# Shaping a nanobody interface against ribonuclease VapC

This site on the bacterial ribonuclease VapC posed a problem of mixed chemistry. Its largely helical surface placed aromatic and aliphatic side chains near acidic ones, so a binder had to cover nonpolar groups while leaving charged groups with water or another partner.

Target sequence: MILLDTHIWVRWVDAEANPLPSALIETIETADRLAVSAITCWEVAWLTRRGRLDLRLSLADWLQQALEGSDVMCLPIDRRIAARAANLPEHHRDPADRLIIATAIETRARLMSLDGAFPAYFESPGTLIGS

Starting nanobody: QVQLVESGGGMVQPGGSLRLSCAASGFFIHLQPASWVRRAPGKGPEWVSTIIGYDGETYYADSVKGRFTISRDNAKNTLYLQMNSLKPEDTALYYCARTRRGSPSPEGLDYWGQGTQVTVSS

Modelled complex:
Amino acid sequence: MILLDTHIWVRWVDAEANPLPSALIETIETADRLAVSAITCWEVAWLTRRGRLDLRLSLADWLQQALEGSDVMCLPIDRRIAARAANLPEHHRDPADRLIIATAIETRARLMSLDGAFPAYFESPGTLIGS
Amino acid sequence: QVQLVESGGGMVQPGGSLRLSCAASGFFIHLQPASWVRRAPGKGPEWVSTIIGYDGETYYADSVKGRFTISRDNAKNTLYLQMNSLKPEDTALYYCARTRRGSPSPEGLDYWGQGTQVTVSS
Repeated sequence: MILLDTHIWVRWVDAEANPLPSALIETIETADRLAVSAITCWEVAWLTRRGRLDLRLSLADWLQQALEGSDVMCLPIDRRIAARAANLPEHHRDPADRLIIATAIETRARLMSLDGAFPAYFESPGTLIGS
Repeated sequence: QVQLVESGGGMVQPGGSLRLSCAASGFFIHLQPASWVRRAPGKGPEWVSTIIGYDGETYYADSVKGRFTISRDNAKNTLYLQMNSLKPEDTALYYCARTRRGSPSPEGLDYWGQGTQVTVSS
């Protein structure tokens, strides 16, 4: 299972503005299961409300088509994920990104991200894709 | 609700051309592989062409290579098949279909349209 961070998911779905590298696209397209965290849905909603993300559909329609319509799972944040996110080392301070990292760890998913701070959280090669 | 609706079929003489369209709704067409499959009278389904991924890499069956062109318009959420130099053996019901990720075979097709009839005869 591959967990997409918010920027990867948005760039994959809304391709024309800022396309992903071909190697990441190939990895997404060969995955049997794709997921995002519930916090990623919050981030999309927040960015849209603040005018920093322009969706060509209503938020509800965009989420439905980018999730259920496109065979992408939305993973919940349970108390184990929340506790782990709070206790991560201080390499990354954004609560949403810490919840995404904790989700990947607790579900044993491979995390796809281009964020330069994420490699510090993953010891094994191939657990973090795109750094 | 995921739907695929084909159009553009009809009757044409050998050597003629047709352009098929497939309108997708309920999902983003570029996020999963999309294919054309045809069923000739009395035969099983035959894969024709696939467009894969964001960059739109294209693949063709040997029987149509050089004559047919698959394309996609992401803004219109629509798949196309341009068919040139048509032959009587191209007569079939043409379906557009979506493929599950990680499953490149016809068994991995999870949604199909109703099909559009193409008839090539004198």

All structures and effects described here came from computational prediction, not measurement, and real binding may differ. Numbering runs sequentially along each chain and follows no antibody scheme.

All three binding loops of the starting nanobody, CDR1, CDR2 and CDR3, reached the target. Each variant was made from and compared with the parent sequence, meaning the best design up to that point.

## 1. Binder positions 31 and 32

This variant carried phenylalanine in place of Leu31 and threonine in place of Gln32, both in CDR1. Leu31 had rested against target Trp12 and Val13, while Gln32 had grazed target Gly69, Ser70 and Asp71. In short, predicted binding was far worse, and the edits were dropped. No reliable pose emerged. A rigid ring may have fitted poorly in the leucine's space, but either edit could have been responsible.

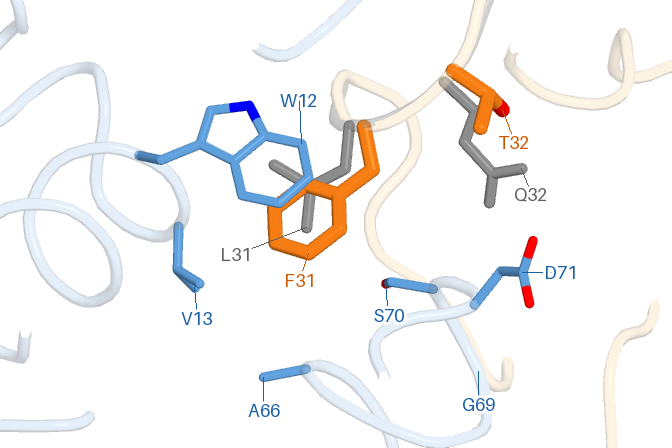
Phenylalanine in place of Leu31 and threonine in place of Gln32 near target Trp12, Val13 and Ser70, with old side chains gray, new ones orange and target residues blue. Throughout, dashed lines are the polar contacts of just the one model drawn; only those that persist from model to model count as bonds in the text.

## 2. Binder positions 31 and 101

The edits were serine in place of Leu31 and, in CDR3, leucine in place of Arg101. Leu31 had covered target Trp12 and Val13. Arg101 had lain against target Glu29 and Leu34 and hydrogen-bonded to the backbone of target Ser70 and Asp71. When these edits were introduced, the modelled complex was far weaker, and neither was kept. The binder could not be placed with confidence. Serine offers little nonpolar surface and leucine's side chain cannot donate hydrogen bonds, so both changes plausibly hurt.

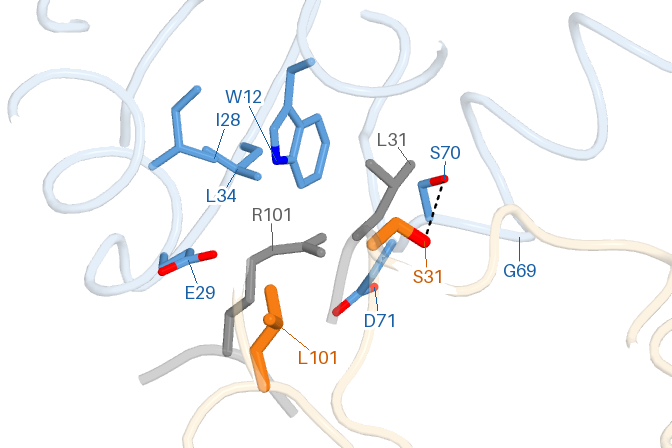
Serine in place of Leu31 and leucine in place of Arg101, with target Trp12, Glu29, Leu34, Ser70 and Asp71.

## 3. Binder positions 30 and 101

Methionine in place of His30 accompanied leucine in place of Arg101. Both old residues had hydrogen-bonded to target backbone, His30 of CDR1 at Val13 and Arg101 at Ser70 and Asp71. The computed verdict was greatly reduced binding, and the parent sequence stood. No dependable arrangement was found, possibly because those bonds had held the loops in register.

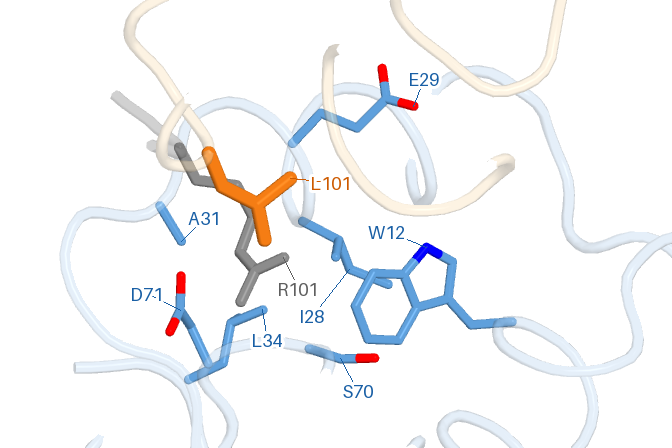
Leucine in place of Arg101, with target Glu29, Leu34, Ser70 and Asp71.

## 4. Binder positions 32 and 52

This variant had phenylalanine in place of Gln32 and, in CDR2, arginine in place of Ile52. Gln32 had only brushed target Gly69 through Asp71, and Ile52 target Glu29. Against VapC, it was predicted to bind better than the parent sequence, and both edits were carried forward. Phe32 settled against target Ser70, while Arg52 made no persistent contact. The ring may have filled a loose spot, and the positive charge may have suited the acidic surroundings.

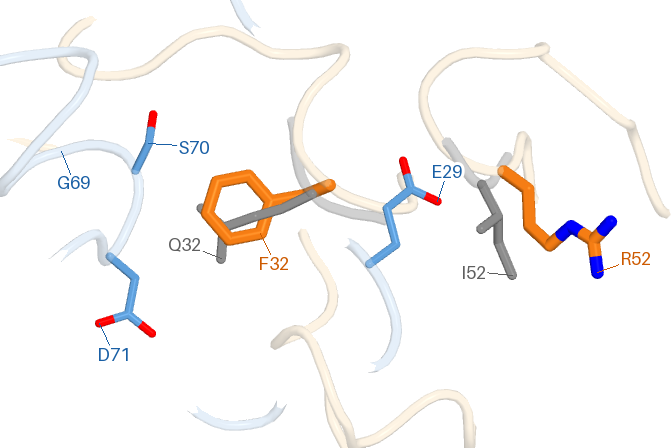
Phenylalanine in place of Gln32 and arginine in place of Ile52, with target Glu29, Ser70 and Asp71.

## 5. Binder positions 98 and 102

CDR3 received serine in place of Arg98 and leucine in place of Gly102. Arg98 had hydrogen-bonded to the backbone of target Gly69, and Gly102 had shared a backbone-to-backbone hydrogen bond with target Glu29. The variant registered as a severely impaired binder in the prediction and was discarded. Its position on the target was uncertain. Serine was probably too short to replace the arginine, and leucine may have disfavored a backbone shape open to glycine.

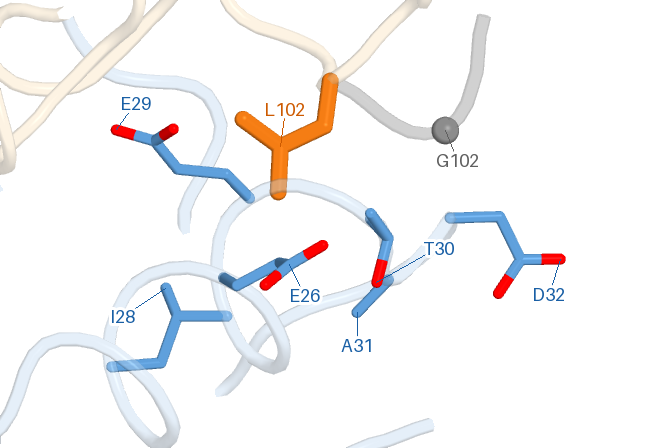
Leucine in place of Gly102, laid onto the earlier design's pose near target Ile28, Glu29 and Thr30.

## 6. Binder positions 32 and 34

CDR1 received arginine in place of Phe32, which had pressed on target Ser70, and methionine in place of Ala34, which had no lasting contact. In a word, predicted binding was worse, and the edits were dropped. Arg32 only skimmed target Ser70 and Asp71, and Met34 stayed unengaged. Binder Arg101 gained contact with target Asp32, but it and binder Gly102 lost their interactions with target Glu29, suggesting that the changes unsettled CDR3.

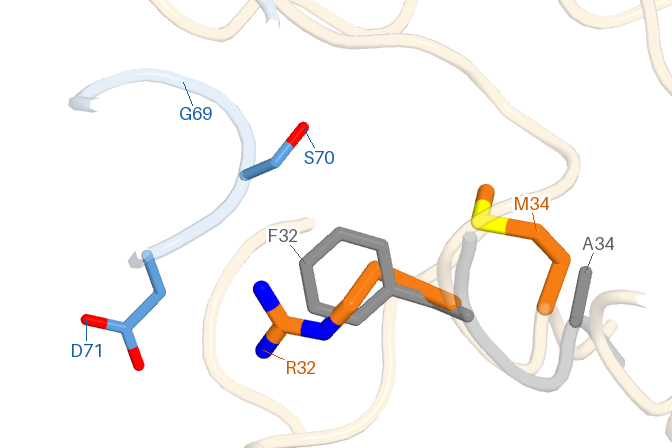
Arginine in place of Phe32 and methionine in place of Ala34, with target Gly69, Ser70 and Asp71.

## 7. Binder positions 26 and 28

The edits, both in CDR1, were leucine in place of Gly26 and tryptophan in place of Phe28. Gly26 had grazed target Gln64, Gln65 and Gly69, while Phe28 had nestled among target Val13, Arg56, Leu57, Trp62, Gln65 and Ala66. With these introduced, the modelled complex was about as tight as before, and the parent sequence stood. Leu26 remained peripheral. Trp28 kept the old partners except target Arg56 and Leu57, and binder Tyr54 gained a hydrogen bond to target Glu26. The patch apparently accommodated a larger ring.

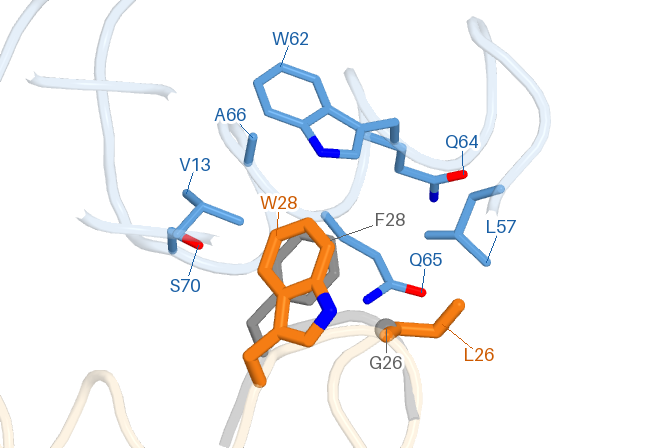
Leucine in place of Gly26 and tryptophan in place of Phe28, with target Val13, Leu57, Trp62 and Gln65.

## 8. Binder positions 28 and 53

Tyrosine in place of Phe28 was paired with glutamate in place of Gly53 in CDR2. Phe28 had occupied the patch around target Trp62, and Gly53 had lightly touched target Glu29. The computed verdict was greatly reduced binding, and neither edit was kept. Tyr28 retained only target Val13 and Gln65, while Glu53 pressed a negative charge against target Glu29. Binder Tyr54 gained packing with target Trp12 but lost its backbone bond to target Glu29, and binder Val2 and Arg101 lost target Gly69 and Leu34, respectively. Charge repulsion and a hydroxyl in a nonpolar patch were both plausible causes.

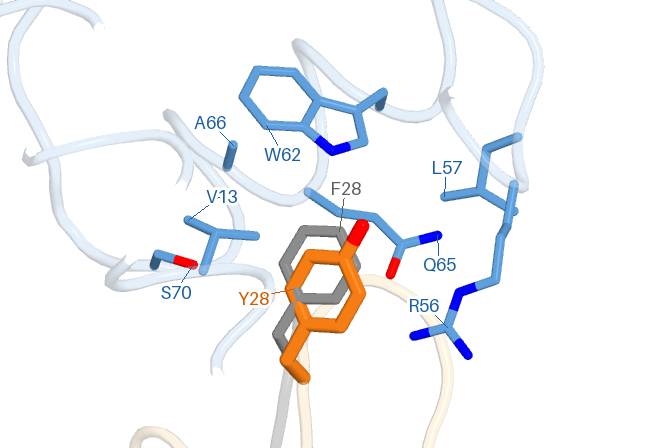
Tyrosine in place of Phe28, with target Val13, Leu57, Trp62 and Gln65.

## 9. Binder positions 32 and 108

This variant had tyrosine in place of Phe32, which had rested on target Ser70, and aspartate in place of Gly108, a CDR3 residue without stable contact. Against VapC, it was predicted to bind worse than the parent sequence and was set aside. Tyr32 kept the packing and hydrogen-bonded to target Asp71 and the backbone of target Ser70, while Asp108 stayed unengaged. However, binder Arg101 lost its backbone partner at target Asp71 and its packing with target Glu29. The hydroxyl may have competed with the arginine, or the added acid may have been repelled.

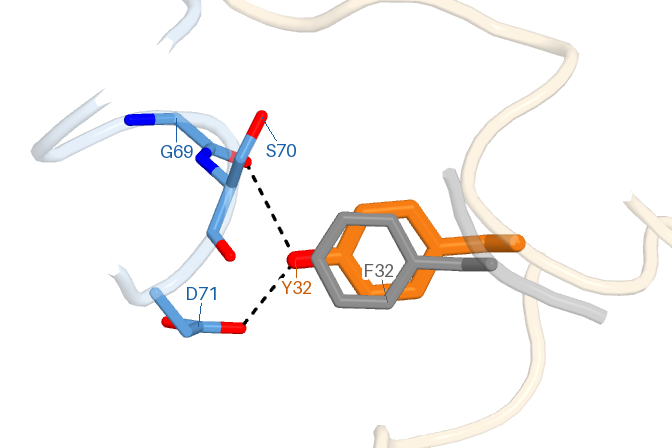
Tyrosine in place of Phe32, with target Gly69, Ser70 and Asp71.

## 10. Binder positions 31 and 98

The edits were lysine in place of Leu31, which had covered target Trp12 and Val13, and glutamate in place of Arg98, which had bonded to the backbone of target Gly69. The prediction classed this as a severely impaired binder, and it was discarded. No trustworthy pose resulted. Lysine probably brought charge onto a nonpolar surface, and a carboxylate cannot donate a hydrogen bond to a backbone carbonyl.

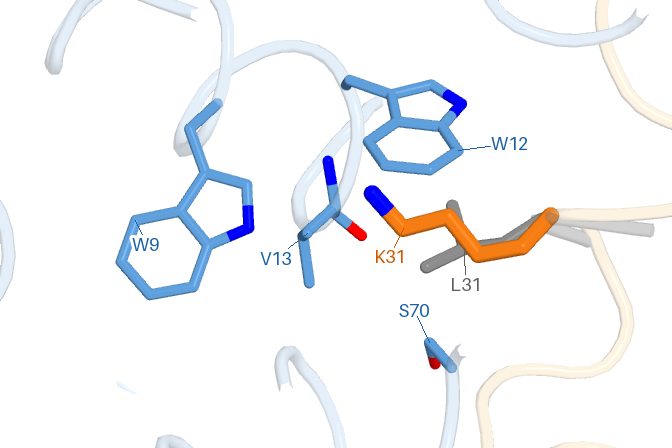
Lysine in place of Leu31, laid onto the earlier design's pose near target Trp9, Trp12 and Val13.

## 11. Binder positions 26 and 32

Serine in place of Gly26 accompanied asparagine in place of Phe32. Gly26 had skimmed target Gln64, Gln65 and Gly69, and Phe32 had lain on target Ser70. In short, predicted binding was far worse, and the parent sequence stood. Ser26 kept the same faint contacts, while Asn32 scarcely reached target Ser70. Binder Leu31 now met that serine, and binder Gly53 gained a backbone bond to target Glu29. Losing the ring was a plausible cause, though the contacts did not explain so large a decline.

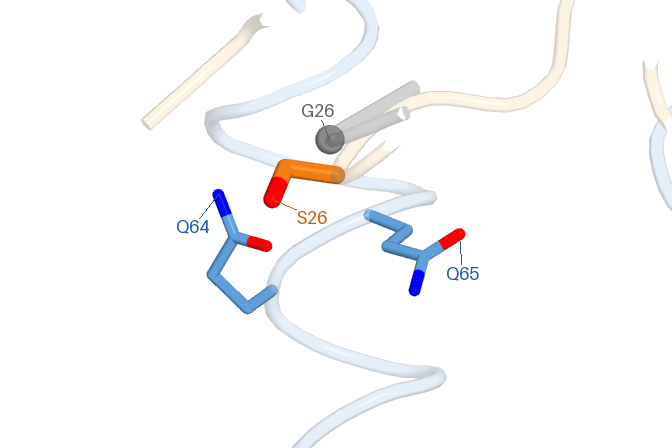
Serine in place of Gly26, with target Gln64 and Gln65.

## 12. Binder positions 26 and 28

This variant carried tyrosine in place of Gly26, at the rim near target Gln64, and leucine in place of Phe28, in the patch around target Trp62. When these were introduced, the modelled complex was weaker, and neither was kept. The Tyr26 backbone hydrogen-bonded to target Gln64, but Leu28 met only target Gln65, and binder framework residue Val2 lost target Gly69. Leucine was probably too small to span the patch.

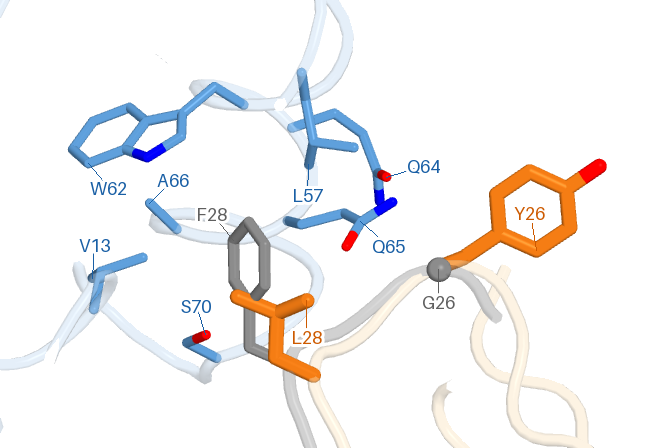
Tyrosine in place of Gly26 and leucine in place of Phe28, with target Val13, Trp62, Gln64 and Gln65.

## 13. Binder positions 26 and 54

The edits were leucine in place of Gly26, at the rim near target Gln65, and glycine in place of Tyr54 in CDR2. Tyr54 had leaned on target Ile25 and bonded through its backbone to target Glu29. The computed verdict was improved binding, and both edits entered the parent sequence. Neither new residue made more than glancing contact. Elsewhere, binder Pro33 packed against target Glu29, the backbone of binder Gly53 bonded to that glutamate, and binder Asp55 hydrogen-bonded to target Ser22. Exchanging a bulky ring for flexible glycine may have let CDR2 settle more favorably.

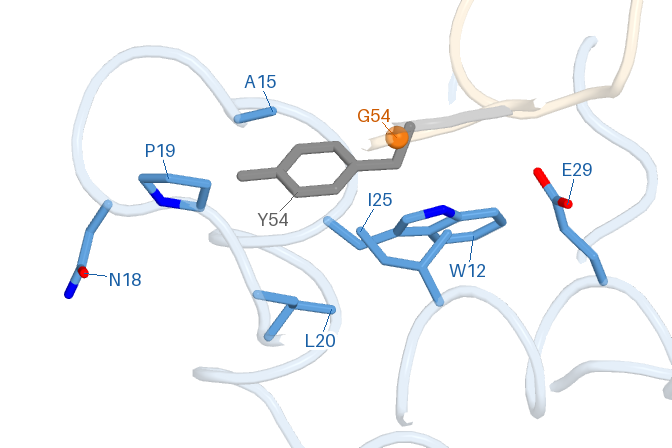
Glycine in place of Tyr54, with target Trp12, Pro19, Ile25 and Glu29.

## 14. Binder positions 26 and 52

Glycine in place of Leu26 was paired with lysine in place of Arg52. Leu26 had brushed target Gln65 and Gly69, and Arg52 target Glu26 and Glu29. Against VapC, the variant was predicted to bind about as well as the parent sequence, which was retained. Both new residues made only marginal contact. Lysine preserved the positive charge, and the leucine appeared dispensable.

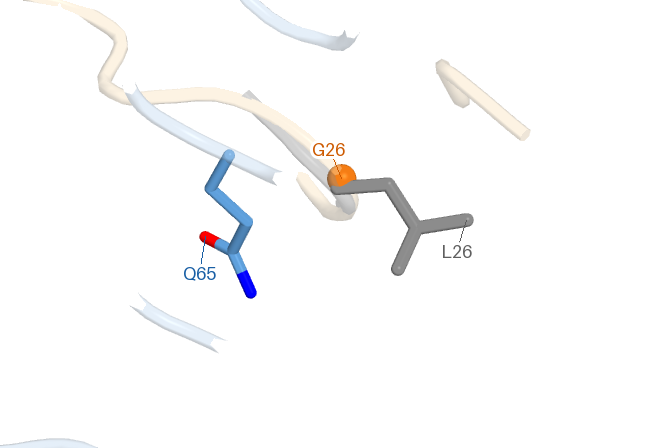
Glycine in place of Leu26, beside target Gln65.

## 15. Binder positions 26 and 55

This variant had glycine in place of Leu26, which had grazed target Gln65 and Gly69, and serine in place of Asp55, the CDR2 hydrogen-bond partner of target Ser22. It registered as a roughly equivalent binder in the prediction and was not adopted. Gly26 stayed peripheral and Ser55 merely skimmed target Ile25. Binder Pro33 and Arg101 lost packing with target Glu29 and Ile28, respectively. These contacts and the aspartate's bond apparently contributed little.

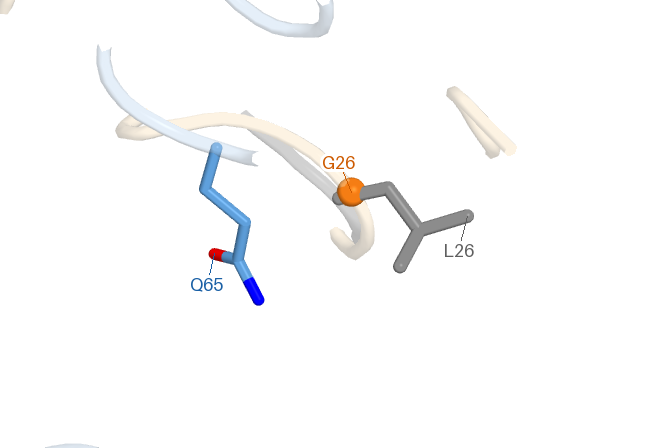
Glycine in place of Leu26, with target Gln65.

## 16. Binder positions 33 and 99

The edits were alanine in place of Pro33, a CDR1 residue resting on target Glu29, and asparagine in place of Thr99, a CDR3 residue without stable contact. In a word, the predicted effect was neutral, and the parent sequence stood. Neither new residue engaged the target steadily, suggesting that the proline's packing was incidental.

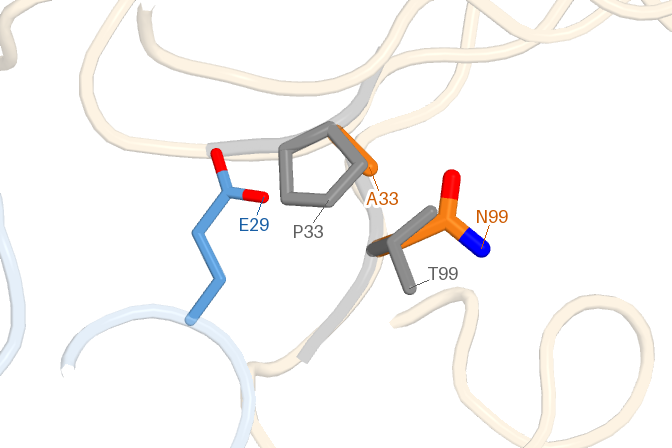
Alanine in place of Pro33 and asparagine in place of Thr99, with target Glu29.

## 17. Binder positions 53 and 104

Alanine in place of Gly53 accompanied threonine in place of Pro104. The Gly53 backbone had bonded to target Glu29, while Pro104 in CDR3 had no lasting contact. With these introduced, the modelled complex was weaker, and both were dropped. Ala53 kept the bond and also pressed on target Glu29, Thr104 stayed unengaged, and binder Arg101 lost target Ile28. The methyl group may have crowded the glutamate, or losing proline may have loosened CDR3.

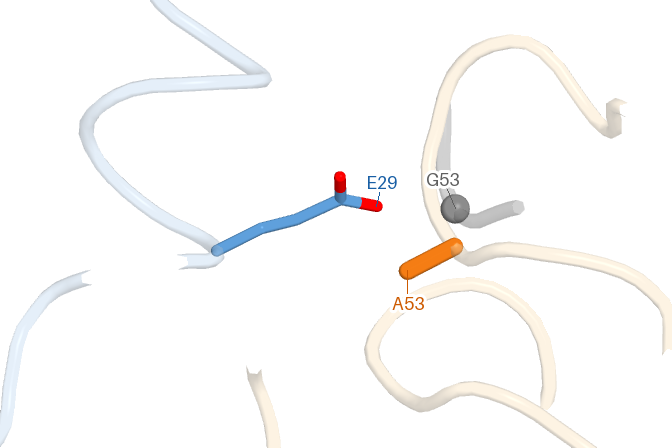
Alanine in place of Gly53, beside target Glu29.

## The resulting design and the target's preferences

The best design was variant 13, with leucine in place of Gly26, phenylalanine in place of Gln32, arginine in place of Ile52 and glycine in place of Tyr54. It was predicted to bind far better than the starting nanobody, although its interface was modelled with only moderate confidence.

Final sequence: QVQLVESGGGMVQPGGSLRLSCAASLFFIHLFPASWVRRAPGKGPEWVSTIRGGDGETYYADSVKGRFTISRDNAKNTLYLQMNSLKPEDTALYYCARTRRGSPSPEGLDYWGQGTQVTVSS

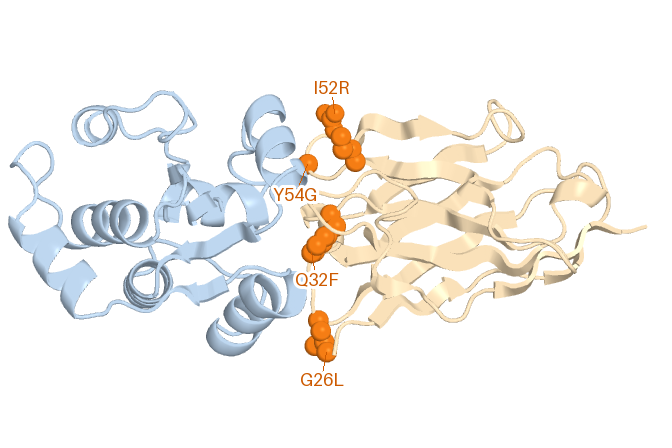
The whole final complex, with the target pale blue, the binder pale orange and side chains that differ from the start as orange spheres.

Because edits always came in pairs, preferences at single positions remained inferences. In the binder's CDR1, the predictions favored nonpolar packing: phenylalanine or tryptophan at 28 against target Val13 and Trp62, leucine at 31 against target Trp12 and Val13, and phenylalanine at 32 against target Ser70. They also favored keeping binder His30, Arg98 and Arg101 as hydrogen-bond donors to target backbone. Around target Glu29, they favored glycine at binder positions 53, 54 and 102, with arginine or lysine acceptable at 52. Binder positions 26, 33, 55 and 99 appeared more forgiving.

The predictions disfavored variants with leucine or tyrosine at binder position 28, an aromatic, polar or charged residue at 31, or a polar or charged group at 32. They likewise went against removing either CDR3 arginine that bonded to target backbone, and against adding bulk or negative charge beside target Glu29.